Researcher: The target is a response regulator transcription factor from Rhodocyclales, and the binder is a 71-residue minibinder.

Target sequence: MRVLLAAPEEAQAGPMASVLQGSADIELAGWTDSESRAMQLFFLLDPDVTVLDWRVSVSEPARLVGLLKRVAPYARIVCVVPAPDSMPARAARALGADEVVTCEALPELLHAWAAARGHTP

Starting binder: HISEEEVRRLLRKVLRKKGLKRVSKRFYDQTLEIGGEFFDRASEDDEMDEEDKENLMSNIVDFLYKHRGNR

Computed backbone of the complex, before any changes:
């Protein structure tokens, strides 16, 4: 499962590092702390999962979610938000994010998706 | 902001460079529309030089062409 991470640099040292150490089936295909660079990397890398941290989005964080889901409905988009009932979380769900999680919940989600891909007929 | 004319110019240039002169009208129109939306969003953070614009359009064309054939 190939992951594109769009988040501040410190996000790699926390939950994402735990995910990569805990699973051989999850690969960090690319990282950036810039929304515009994330768009370029998305098209270049064609990732299975794109993790968008609310801190890297410019004025309308959920707008990118809608654009990505439009061009790649098969791609999984995860938004990382400060709290599950926050305004960024509601906006991301409204624009079609596949999951909206806190950074604490991200490892469990990615492990579950990696396992599910192995069981899909 | 990028104009529709500039997006069209970039798309045409990229298609010629890739030898993709015989794409369907539907593919051309969808790529133009998607390209315009992503260029608008990308330019909010940062100014893009000509090389950046060509690379983004090139990657969009490659992506959409690859996934069009899978449907």
């Amino acid at each position: 499962m190939r992951v594109l991470l769009a988040a501040p640099e410190e996000a790699q040292a926390g939950p994402m590092a735990s995910v990569l150490q805990g699973s051989a089936d999850i690969e960090l295909a690319g990282w950036t702390d810039s929304e515009s660079r994330a768009m370029q990397l998305f098209f270049l890398l064609d990732p299975d999962v794109t993790v968008l941290d609310w801190r890297v989005s410019v004025s309308e964080p959920a707008r990118l979610v809608g654009l990505l889901k439009r061009v790649a409905p098969y791609a999984r988009i995860v938004c990382v938000v400060p709290a599950p009932d926050s305004m960024p979380a509601r906006a991301a769900r409204a624009l079609g994010a596949d999951e909206v999680v806190t950074c604490e919940a991200l490892p469990e989600l990615l492990h579950a998706w990696a396992a599910a891909r192995g069981h899909t007929p | 902001h990028i104009s529709e004319e500039e997006v069209r110019r970039l798309l045409r240039k990229v298609l010629r460079k890739k030898g993709l002169k015989r794409v369907s009208k539907r593919f051309y129109d969808q790529t133009l529309e998607i390209g315009g939306e992503f260029f608008d969003r990308a330019s909010e953070d940062d100014e893009m030089d000509e090389e950046d614009k060509e690379n983004l359009m090139s990657n969009i064309v490659d992506f959409l062409y690859k996934h069009r054939g899978n449907r």

What is the site like?

Modeller: It is mostly helical, with the target's nonpolar Met39, Phe43, Leu67 and Val71 lying among charged Glu35, Asp46, Arg63 and Arg70. Binder helices 2 and 3 rest against it. Every structure and outcome here is a computed prediction, untested by experiment.

Researcher: How does the first trial, Q30R+R41A+D45S, fare?

Modeller: It ranks better and becomes the parent, the design that later swaps build on. In helix 2, Arg41 bridges to target Glu35 but sits near positive target Arg63, while Asp45 sits near negative Glu35. Ala41 gives up the bridge and rests against target Met39 and Arg63, Ser45 grazes Glu35, and Arg30 newly brushes target Arg70 and Val71. Relief of charge repulsion may help, though no swap is isolated.

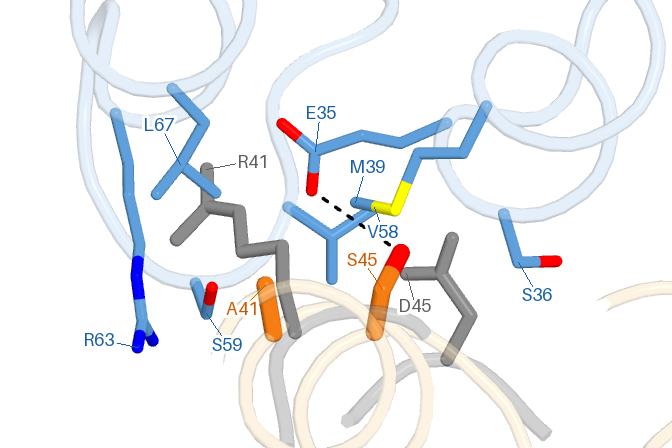
R41A+D45S near target Glu35, Met39 and Arg63, with old side chains gray, new ones orange and target residues blue. Each close-up shows one of several predicted models, with close polar atoms joined by dashes; only those that persist from model to model count as bonds in the text.

Researcher: What about I60S, in helix 3?

Modeller: It is a large predicted loss. Serine still meets target Phe43, but probably covers the ring poorly compared with the larger, nonpolar isoleucine. Binder Glu37 also loses contact with target Leu67.

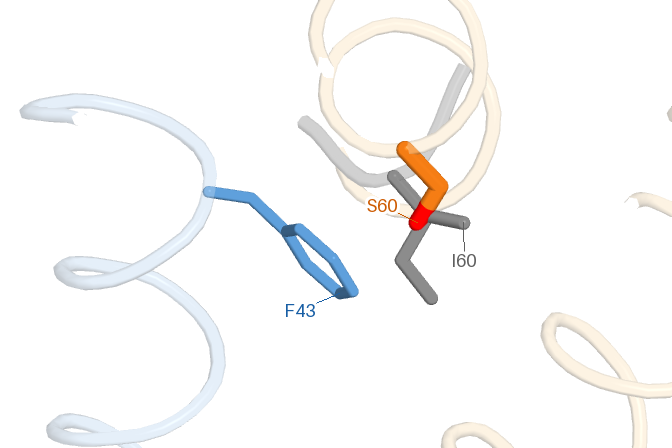
I60S beside target Phe43.

Researcher: And I34V+R71Q?

Modeller: The pair is computed to be favorable and is carried forward. Val34 in helix 2 leans on target Val71 as isoleucine does, and binder position 71 has no lasting contact either way. Binder Ala41 gains a backbone hydrogen bond to target Arg63, perhaps through a small shift of the helix.

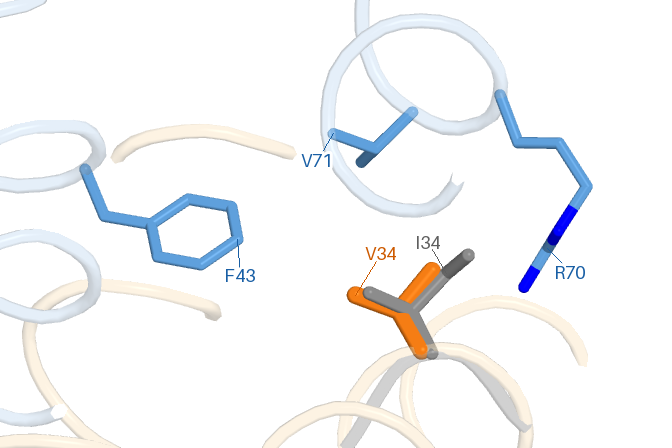
I34V with target Phe43, Arg70 and Val71.

Researcher: What does A41Y do?

Modeller: It ranks worse. Tyrosine hydrogen-bonds to target Glu35 and reaches target Leu64 and Leu67, but alanine's backbone bond to Arg63 disappears. The rigid ring may fit awkwardly despite touching more of the target.

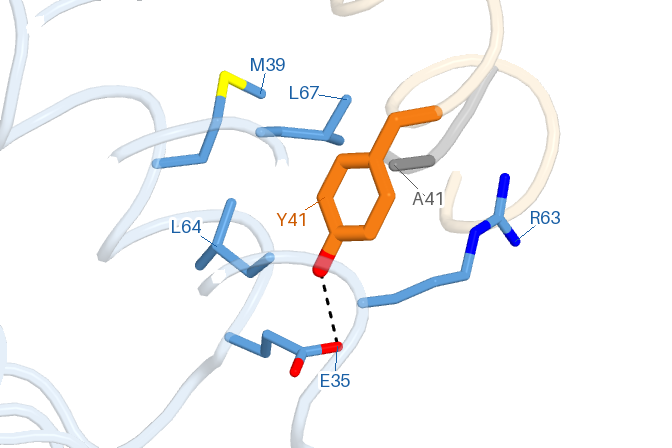
A41Y among target Glu35, Met39, Arg63, Leu64 and Leu67.

Researcher: How about S45A+D46E+N59A?

Modeller: That trial is disfavored by the calculation. Ala45 lacks the hydrogen bonds that the parent's serine makes to target Glu35 and Arg63, and Ala59 in helix 3 lacks asparagine's bond to the backbone of target Gln40. Glu46, in the binder's loop, keeps bonds to target Ser34 and Ser36. The missing polar contacts are a plausible cause.

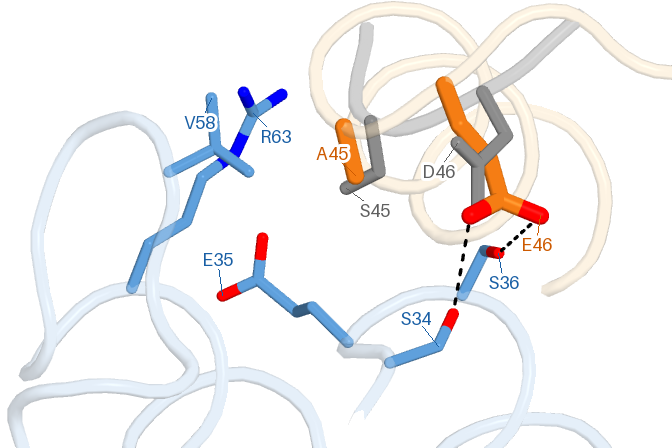
S45A+D46E near target Ser34, Glu35, Ser36 and Arg63.

Researcher: What happens with I60N?

Modeller: It ranks far worse. Asparagine stays against target Phe43, while binder Phe38 loses target Leu67, Leu68 and Val71. As with serine, a polar group seems ill suited to covering an aromatic ring.

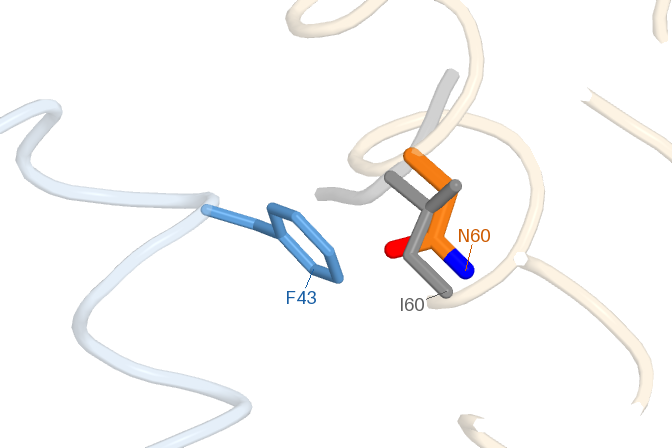
I60N beside target Phe43.

Researcher: And K53Y, also in helix 3?

Modeller: It is a predicted gain and gives the new parent. Neither lysine nor tyrosine steadily touches the target. Binder Ser45 and Asp46 gain contacts with target Glu35 and Ser36 respectively, but any link is indirect, and the contacts leave it unexplained.

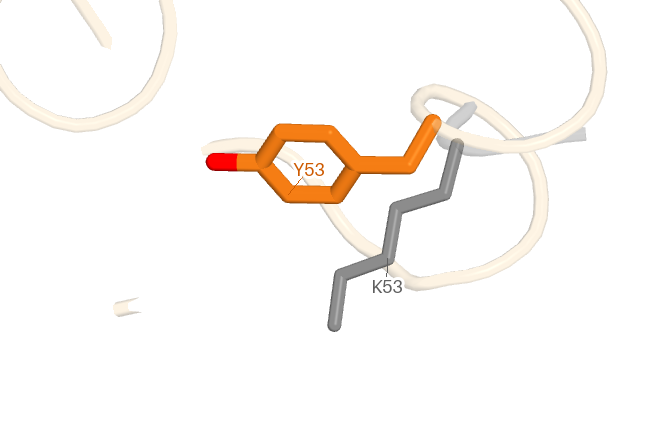
K53Y, with no target residue close enough to draw.

Researcher: What comes of A41K+D46Y?

Modeller: It ranks about the same, so the parent stays. Lys41 forms a salt bridge with target Glu35, while Tyr46 abandons aspartate's bonds to target Ser34 and Ser36, and binder Ser45 lets go of Glu35. These changes may offset each other.

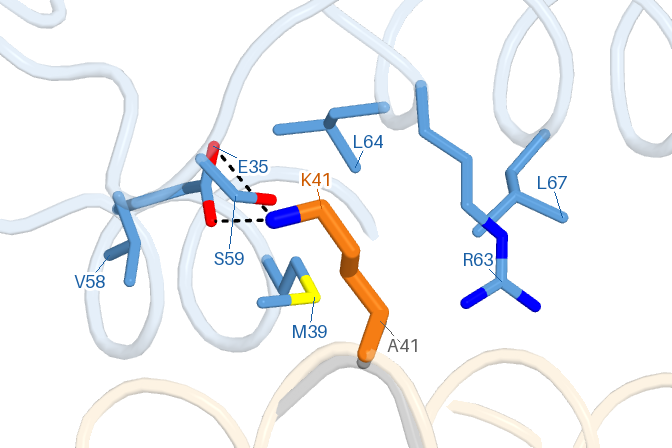
A41K near target Glu35, Met39, Arg63 and Leu67.

Researcher: How does S45F+F63Y compare?

Modeller: It is computed to be strongly unfavorable. Phe45 trades serine's hydrogen bonds for bulk against target Glu35, Ser36, Met39 and Arg63, and neighboring binder Asp46 loses bonds too. Tyr63 in helix 3 keeps phenylalanine's contacts with target Phe42, Phe43, Asp46 and Ala72. Crowding at position 45 could be responsible, but so could the added hydroxyl.

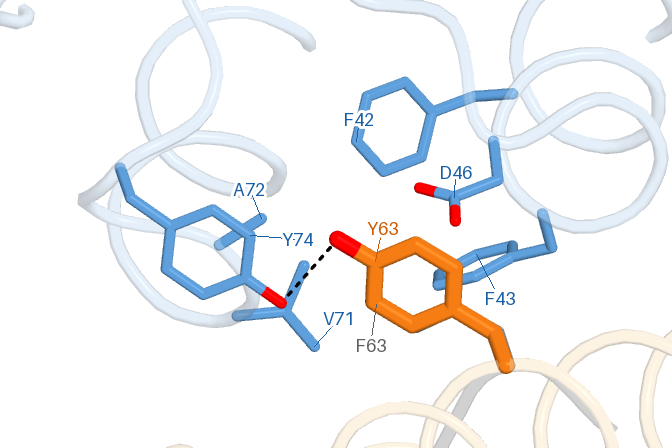
F63Y among target Phe42, Phe43, Asp46 and Ala72.

Researcher: What about F38Q, in helix 2?

Modeller: The predicted loss is large. The parent's Phe38 nestles among target Met39, Phe43, Leu67, Leu68 and Val71. With glutamine the binder cannot be placed reliably, which suggests that the ring is a hydrophobic anchor.

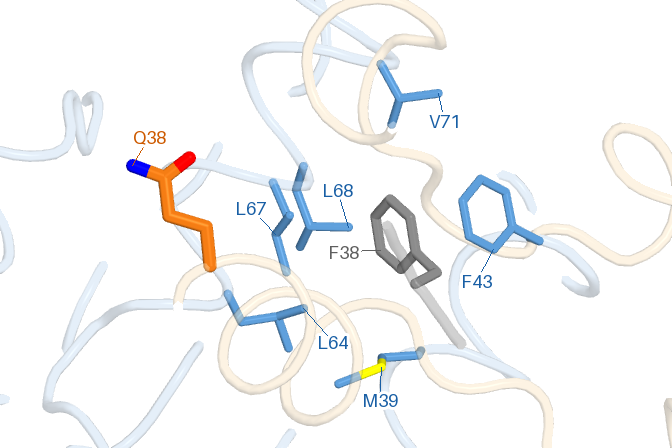
F38Q overlaid on the parent's pose, with target Met39, Phe43, Leu67, Leu68 and Val71.

Researcher: And D46N+N59W+K66N?

Modeller: It ranks worse. Binder Asn46 loses hold of target Ser34 and Ser36, and Asn66 lacks lysine's salt bridge to the target's Asp46. Trp59 lies against target Gln40, Phe43 and Leu44 without asparagine's hydrogen bond. Any of these polar losses could contribute.

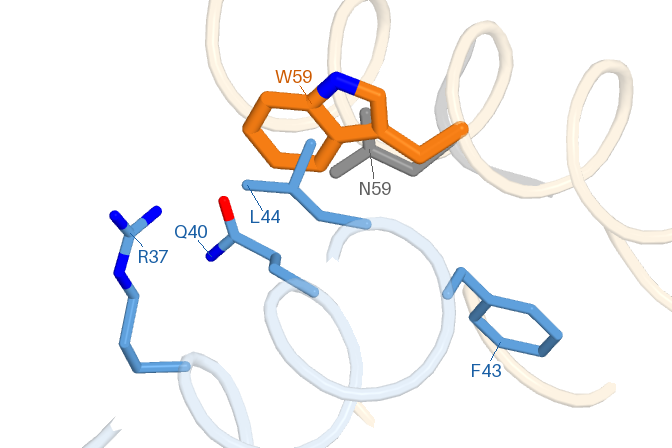
N59W near target Gln40, Phe43 and Leu44.

Researcher: What does L64Y do in helix 3?

Modeller: The calculation disfavors it. Leucine only grazes target Val71, and tyrosine adds just a glancing touch on target Phe43. Binder Phe63 loses target Ala72, so the larger ring may disturb its neighbor.

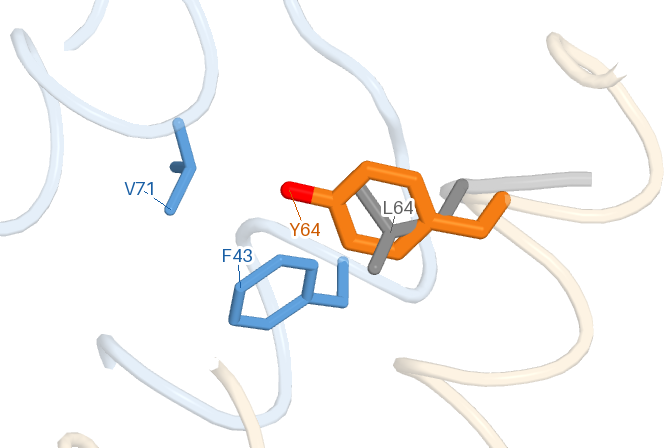
L64Y near target Phe43 and Val71.

Researcher: How about M48T, in the loop?

Modeller: It is a predicted loss. Methionine rests on target Ser36, which the shorter threonine hardly reaches. Bonds from binder Ser45 to target Glu35 and from binder Asp46 to target Ser34 also vanish, suggesting that methionine helps seat the loop.

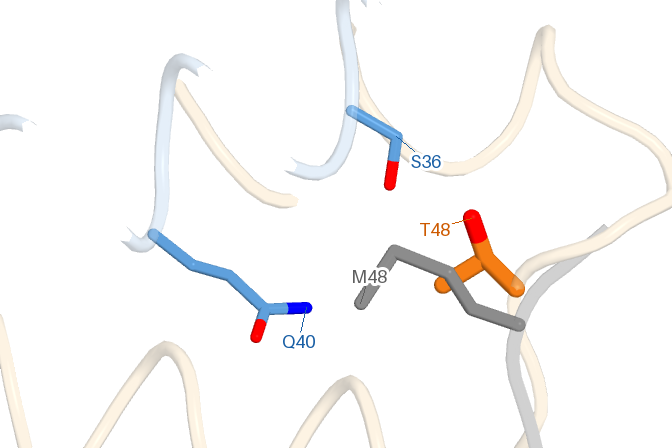
M48T near target Ser36 and Gln40.

Researcher: And I60V+H67E?

Modeller: That pair is strongly disfavored by the calculation. Val60 still meets target Phe43, with a smaller side chain. Glu67 in helix 3 loses histidine's hydrogen bond to target Asp46 and only brushes target Val71. Thinner packing and an acid replacing the partner of an acid could both matter.

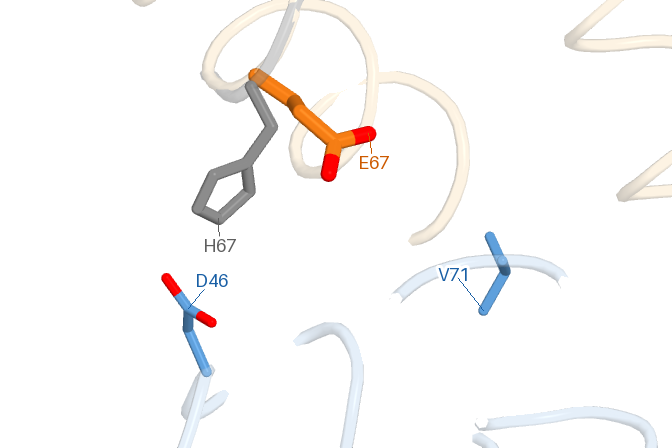
H67E near target Asp46 and Val71.

Researcher: What happens with A41Q+A42L+K66R?

Modeller: It ranks far worse. Gln41 hydrogen-bonds to target Arg63, Leu42 presses on target Ser36 and Met39 where alanine only grazes them, and Arg66 keeps the bridge to target Asp46. Yet binder Phe38 loses target Val71, and binder Ser45 loses target Glu35. The added bulk may displace helix 2.

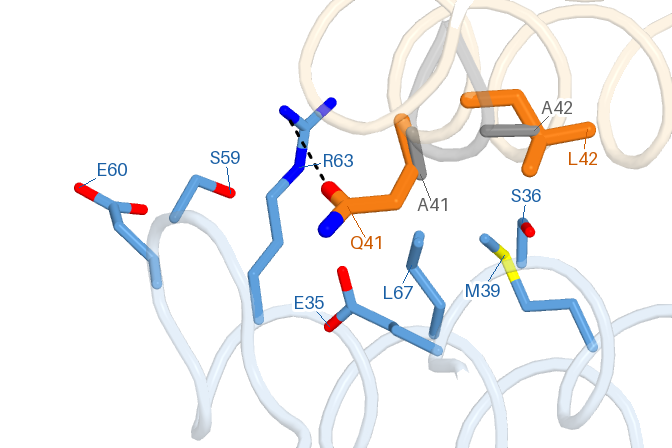
A41Q+A42L near target Ser36, Met39, Arg63 and Leu67.

Researcher: What about E44R, in helix 2?

Modeller: It is computed to be neutral and is not kept. Glutamate's salt bridge to target Arg63 gives way to neighboring positive charges, but binder Asp40 takes over the bridge, which may compensate.

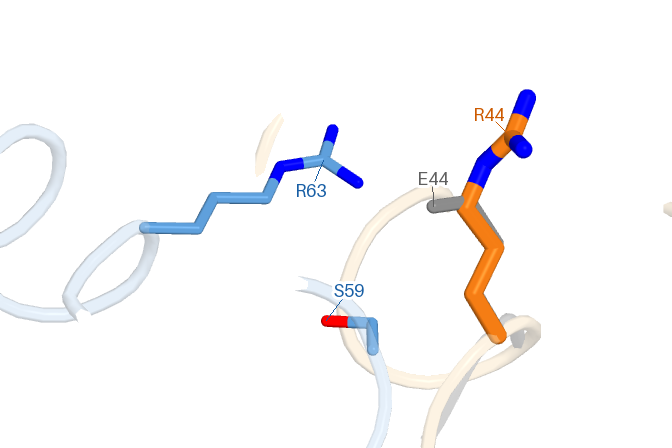
E44R near target Ser59 and Arg63.

Researcher: Which design is best overall?

Modeller: The one carrying Q30R+I34V+R41A+D45S+K53Y+R71Q, which ranks far better than the start and has a confidently predicted interface.

Its sequence: HISEEEVRRLLRKVLRKKGLKRVSKRFYDRTLEVGGEFFDAASESDEMDEEDYENLMSNIVDFLYKHRGNQ

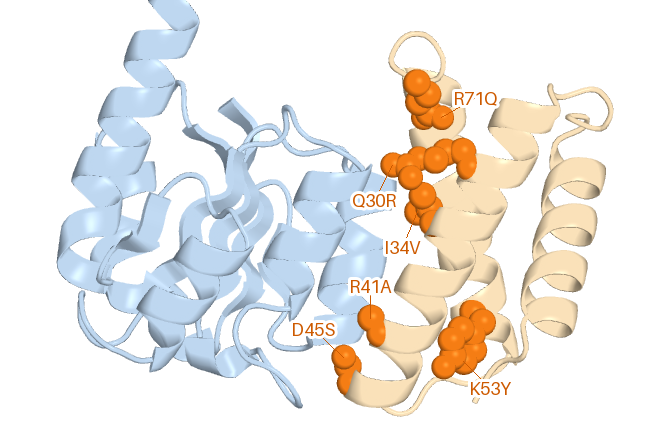
The final complex, with the target pale blue, the binder pale orange and side chains that differ from the start as orange spheres.

Researcher: So what does this target want from a binder?

Modeller: The predictions favor a nonpolar center, with binder Phe38 in the patch around target Met39 and Leu67, and binder Ile60 and Phe63 against target Phe43. Polar swaps at binder positions 38 and 60 bring large predicted losses.

Around that center, the favored designs have matched polar partners: Ser45 for target Glu35 and Arg63, Asn59 for the backbone of target Gln40, and Lys66 and His67 for target Asp46, though this evidence comes from combined swaps. Binder Met48 and Leu64 are each preferred to the alternative tried, while position 44 tolerates a charge reversal.

The predictions also lean toward small side chains at binder positions 41, 42 and 45, although Lys41 is tolerated in one combination. They argue against aromatic rings at 41 and probably 45, where added contact comes at the cost of existing hydrogen bonds.